The target was an archaeal PIN domain-containing protein with this sequence: MRWILDACTLIYLIKTDLFSKFMNLTEYSVVIDSSVYQEVVIKGKAGSFPDASTAEISLNKFKIPVISIDITEELAQFRDPGESSCYILAKEEGVCLTSDDRAYKKFLNAGQKVVRLDSFYFEKLNQNKLTKAEFINILKKLESINATKPKSILFFMEKLQKRRGVEQND

The starting design was a 78-residue minibinder: NDDDLRVAFFELKGVTWGVIFAKDGSAKVFFVTEERIYSAFVDKDGNVEFGESSTDITEQDKKDVLESVRLAREKLAQ

The site on the target was almost entirely helical. One stretch presented Lys132, Ala133, Ile136, Leu139, Lys140 and Glu143, and another presented Pro150, Lys151, Ile153, Leu154, Met157, Glu158, Leu160, Gln161 and Arg164. Together they formed a hydrophobic patch bordered by charged and polar side chains, against which the binder laid a β-sheet. All structures and binding outcomes described here were computed rather than measured.

The first candidate carried V7R, and its predicted affinity for the target fell sharply. In the starting design, the binder's Val7 sat on the first strand, against the target's Glu143, Pro150 and Ile153. With arginine there, the binder could not be placed reliably on the target, so there were no new contacts to inspect. A salt bridge to Glu143 might have seemed possible, but a long, charged side chain probably fitted poorly where a compact valine had met proline and isoleucine. The starting design remained the parent sequence, the one on which the next candidate was built.

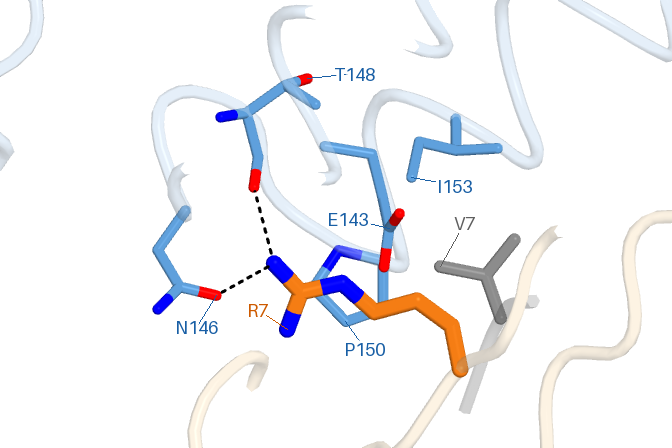
V7R is shown near the target's Glu143, Pro150 and Ile153, with the old side chain in gray, the new one in orange and target residues in blue. These views use one predicted model apiece and draw its polar contacts as dashes; a bond that most other predictions lack is treated as absent in the text.

For F30A/R36Y, the takeaway was that modelled binding deteriorated severely. The binder's Phe30, on the third strand, had rested on the target's Met157, while its loop residue Arg36 had no consistent partner. The candidate gave no dependable arrangement of the complex. Cutting an aromatic ring back to a methyl group removes much of a residue's packing surface, which made F30A the likelier cause, although neither replacement was tested alone. Both were dropped.

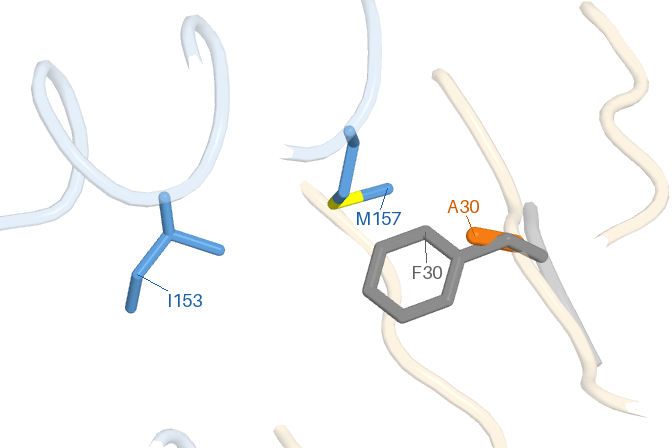
F30A is shown beside the target's Ile153 and Met157.

The computed verdict on F10I/T55K was that it stabilized binding. Neither binder position, 10 on the first strand or 55 in a loop, held a lasting contact with the target before or after. The one gain lay elsewhere, where the binder's Val32 now reached the target's Lys132. The contacts did not explain the improvement or show which replacement mattered. The pair was carried forward in the new parent sequence.

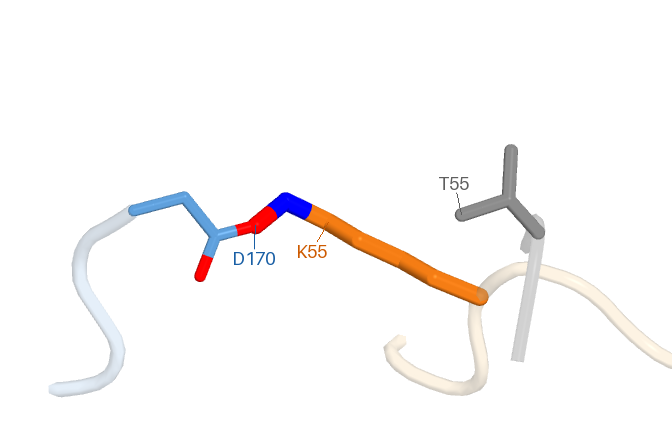
T55K is shown with the target's Asp170.

For binding to the target, L5W was predicted to be detrimental. The binder's Leu5 lay in the loop before the first strand, against the target's Pro150 and Lys151. Tryptophan kept those neighbours and also reached Leu154, but the binder's Phe30 lost its own contact with that leucine. The bulky indole may have competed for surface that was already covered, a reminder to look at the neighbours whenever a residue gains a contact. Leu5 was retained.

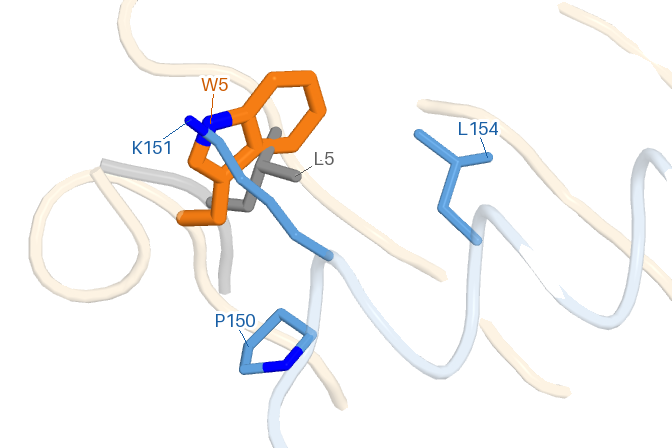
L5W is shown alongside the target's Pro150, Lys151 and Leu154.

The Y38F/S53D candidate's predicted affinity for the target increased. On the binder's fourth strand, Tyr38 had made no regular contact, and phenylalanine only grazed the target's Gln161. At loop position 53, serine had brushed the target's Arg164, whereas aspartate brushed Gln161. The clearer changes were indirect: the binder's Phe30 met the target's Glu158, and the binder's Glu34 settled against the target's Lys132 and hydrogen bonded to its backbone. Meanwhile, the binder's Ile37 left the target's Leu160. This suggested a small shift in how the sheet was seated, which could not be assigned to either replacement alone. Both entered the parent sequence.

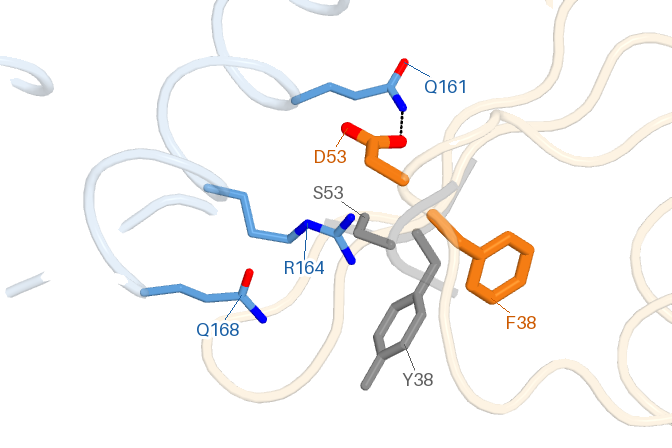
Y38F and S53D are shown with the target's Gln161, Arg164 and Gln168.

With S54N, the upshot was that computed binding deteriorated. Neither serine nor asparagine at this binder loop position engaged the target consistently. Elsewhere, the binder's Phe9 lost the target's Ile136, and its Phe30 gave up Leu154 and Glu158 while gaining Ile153. The loop may have influenced how these aromatic residues sat, though the contacts did not reveal how. The parent sequence kept Ser54.

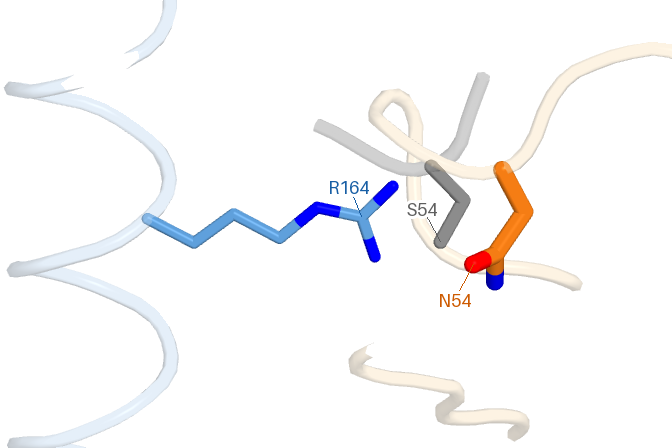
S54N is shown with the target's Arg164.

On G18V, the prediction was that the change stabilized binding. The binder's Gly18, on the second strand, had no side chain to offer the target. Valine reached the target's Met157, and the binder's Val32 came into contact with the same methionine. Valine probably filled a gap over the hydrophobic patch, and as a β-branched residue it also generally suits a strand better than glycine does. G18V was added to the parent sequence.

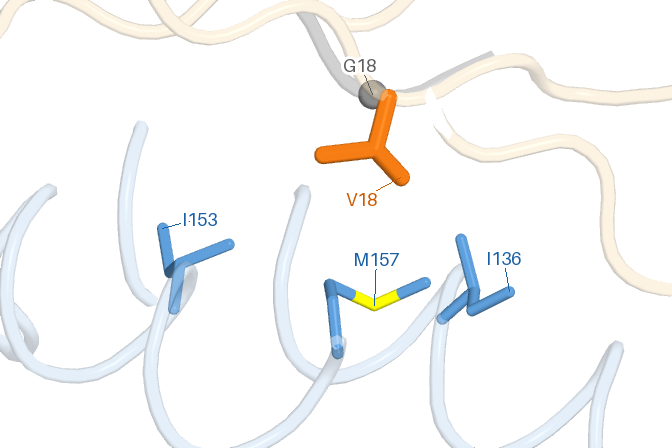
G18V is shown among the target's Ile136, Ile153 and Met157.

For modelled binding, F9D/E34Q was strongly detrimental. From the first strand, the binder's Phe9 had spanned the target's Ile136, Leu139, Lys140, Glu143 and Ile153, of which aspartate kept only Lys140. The binder's loop residue Glu34 had touched the target's Thr131 and held Lys132 through a salt bridge and a backbone hydrogen bond, and glutamine kept none of this. The binder's Thr16 and Val32 also lost packing, and new contacts with the target's Leu160 and Gln161 did not compensate. Putting a carboxylate in place of a ring among hydrophobic residues was plausibly the main cost, but this candidate could not separate the two replacements. Neither was kept.

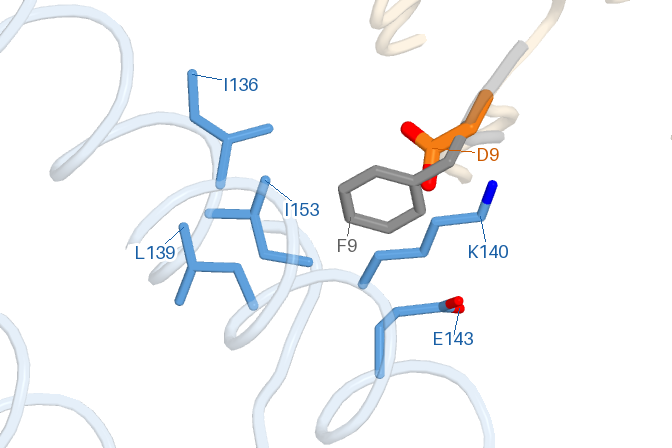
F9D is shown with the target's Ile136, Leu139, Lys140, Glu143 and Ile153.

The I37L candidate's expected affinity was maintained. On the binder's fourth strand, isoleucine had leaned on the target's Lys132 and Arg164, whereas leucine leaned on Gln161 and Arg164. The backbone of the binder's Phe38 gained a hydrogen bond to Gln161, while its Val32 lost the target's Met157. The two similarly sized side chains appeared to trade contacts of comparable worth, and the parent sequence was unchanged.

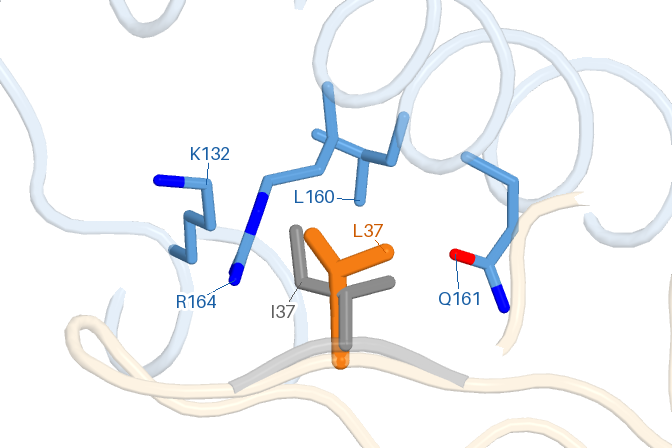
I37L is shown near the target's Lys132, Leu160, Gln161 and Arg164.

The takeaway for E34A was that predicted binding held steady. Alanine removed this binder loop residue's contacts with the target's Thr131 and Lys132, including the salt bridge and hydrogen bond. The binder's Asp2 also lost its salt bridge to the target's Lys151, and Val32 parted from the target's Met157. Polar pairs at the edge of an interface often contribute little because water serves both partners nearly as well, which may have applied here. The result also pointed toward F9D as the damaging half of F9D/E34Q. The parent sequence kept Glu34.

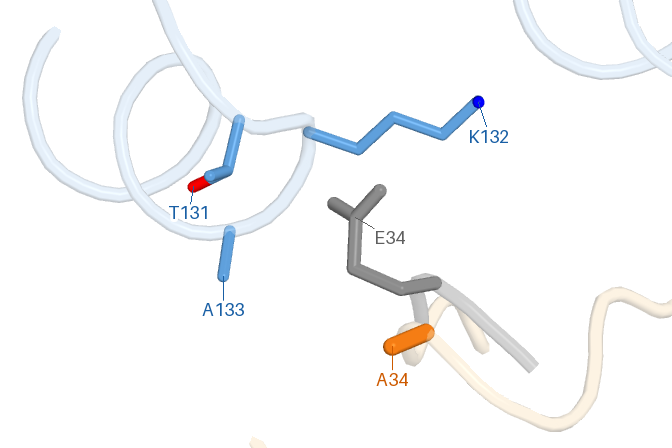
E34A is shown beside the target's Thr131, Lys132 and Ala133.

The verdict on F30W/D53Y was neutral for computed binding. Like the binder's Phe30, tryptophan covered the target's Leu154 and Met157, but it exchanged packing against Glu158 and Gln161 for a hydrogen bond to Gln161. The binder's Tyr53 reached the target's Lys162 and Gly165, where aspartate had held no lasting contact. The binder's Val18 gained the target's Ile136, while Val32 lost Met157. Set beside the alanine candidate, this suggested that position 30 needed a large nonpolar face and that either ring could supply it. The pair was not carried forward.

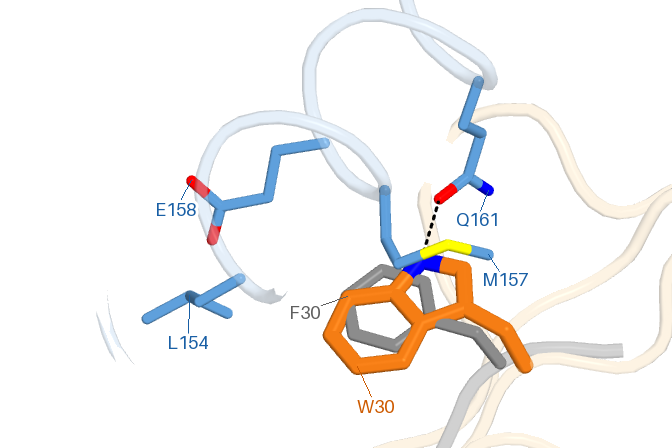
F30W is shown with the target's Leu154, Met157, Glu158 and Gln161.

For binding to the target, F9L/S39R was predicted to be neutral. Leucine at binder position 9 no longer reached the target's Ile136 or Ile153 but stayed against Leu139, Lys140 and Glu143. On the fourth strand, the binder's Ser39 had hydrogen bonded to the target's Gln161. Arginine lay against that glutamine instead, and the neighbouring Phe38 backbone supplied a hydrogen bond. The contrast with aspartate implied that hydrophobic character mattered more at position 9 than aromaticity, although both candidates carried a second replacement. The parent sequence stayed as it was.

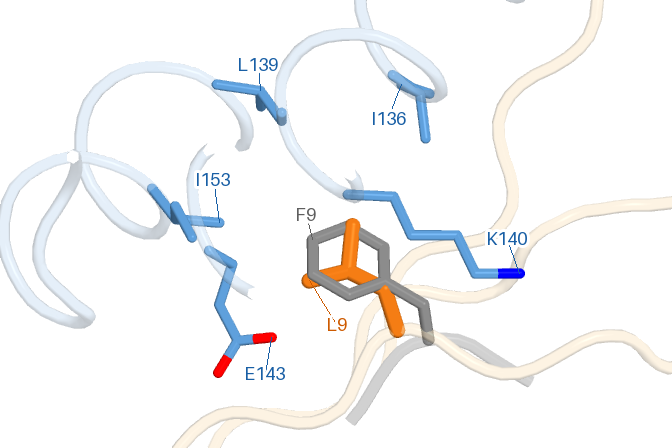
F9L is shown among the target's Ile136, Leu139, Lys140, Glu143 and Ile153.

The K28H/D53E candidate's modelled affinity was essentially unchanged. On the third strand, the binder's Lys28 had formed a salt bridge with the target's Glu158, whereas histidine rested on Leu154. The longer glutamate at binder position 53 picked up a backbone hydrogen bond with the target's Arg164. These peripheral gains and losses either balanced or were each small, and neither replacement was adopted.

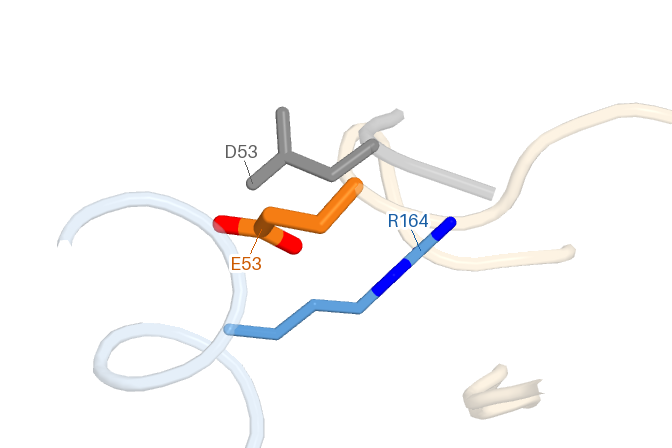
D53E is shown next to the target's Arg164.

For R6K, the upshot was that computed binding held steady. Arginine and lysine at this position on the binder's first strand both only skimmed the target's Pro150. Keeping the positive charge at so marginal a contact presumably left the interface much the same. Arg6 stayed in the parent sequence.

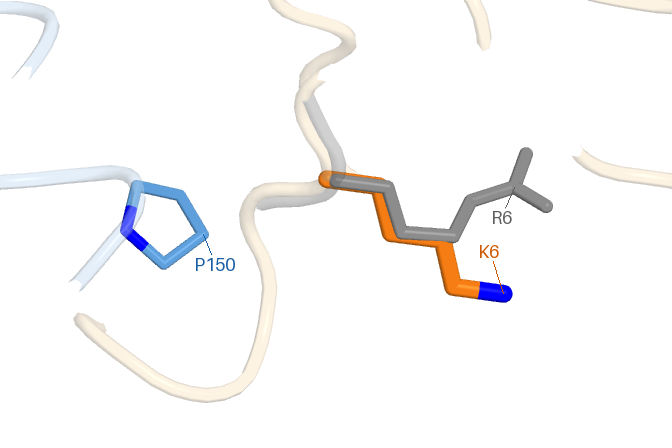
R6K is shown with the target's Pro150.

The predicted verdict on R6S/E34D was neutral for binding. Serine at binder position 6 still just brushed the target's Pro150. The shorter aspartate at position 34 lost the glutamate's salt bridge and hydrogen bond, and only glanced off the target's Thr131, Lys132 and Ala133. The binder's Asp2 switched its salt bridge from the target's Lys151 to Lys149. These charged pairings again appeared dispensable, and the candidate was not taken up.

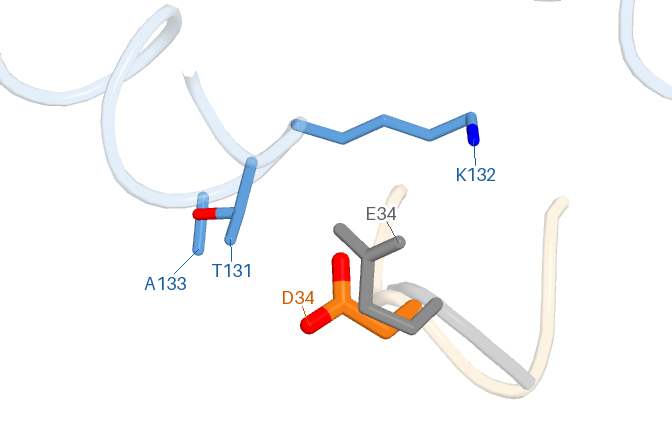
E34D is shown near the target's Thr131, Lys132 and Ala133.

The best design overall carried F10I/G18V/Y38F/S53D/T55K. It was predicted to bind far better than the starting design, with a confidently modelled interface, and had this sequence: NDDDLRVAFIELKGVTWVVIFAKDGSAKVFFVTEERIFSAFVDKDGNVEFGEDSKDITEQDKKDVLESVRLAREKLAQ

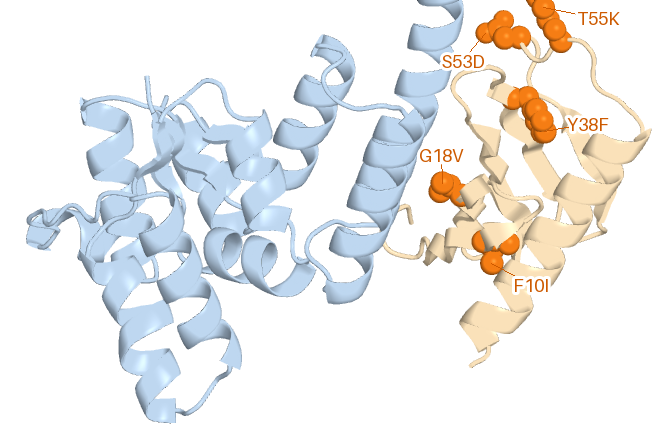
The whole final complex is shown with the target in pale blue, the binder in pale orange and the side chains that differ from the start as orange spheres.

Taken together, the predictions favored a sheet with a continuous nonpolar face over the target's Ile136, Leu139, Pro150, Ile153, Leu154 and Met157. On the binder, that meant a compact hydrophobic residue such as valine at position 7, phenylalanine or leucine at 9, valine rather than glycine at 18, and an aromatic ring at 30. Leu5, Thr16, Ile20 and Val32 completed the face, and position 37 accepted isoleucine or leucine. The pairs F10I/T55K and Y38F/S53D were also favored, though they made little direct contact. Polar contacts from binder positions 28, 34 and 39 could be exchanged or lost with little predicted effect. The models argued against charge at positions 7 and 9, a very small side chain at 30, tryptophan at 5 and asparagine at 54, with the evidence for 9 and 30 coming from paired replacements.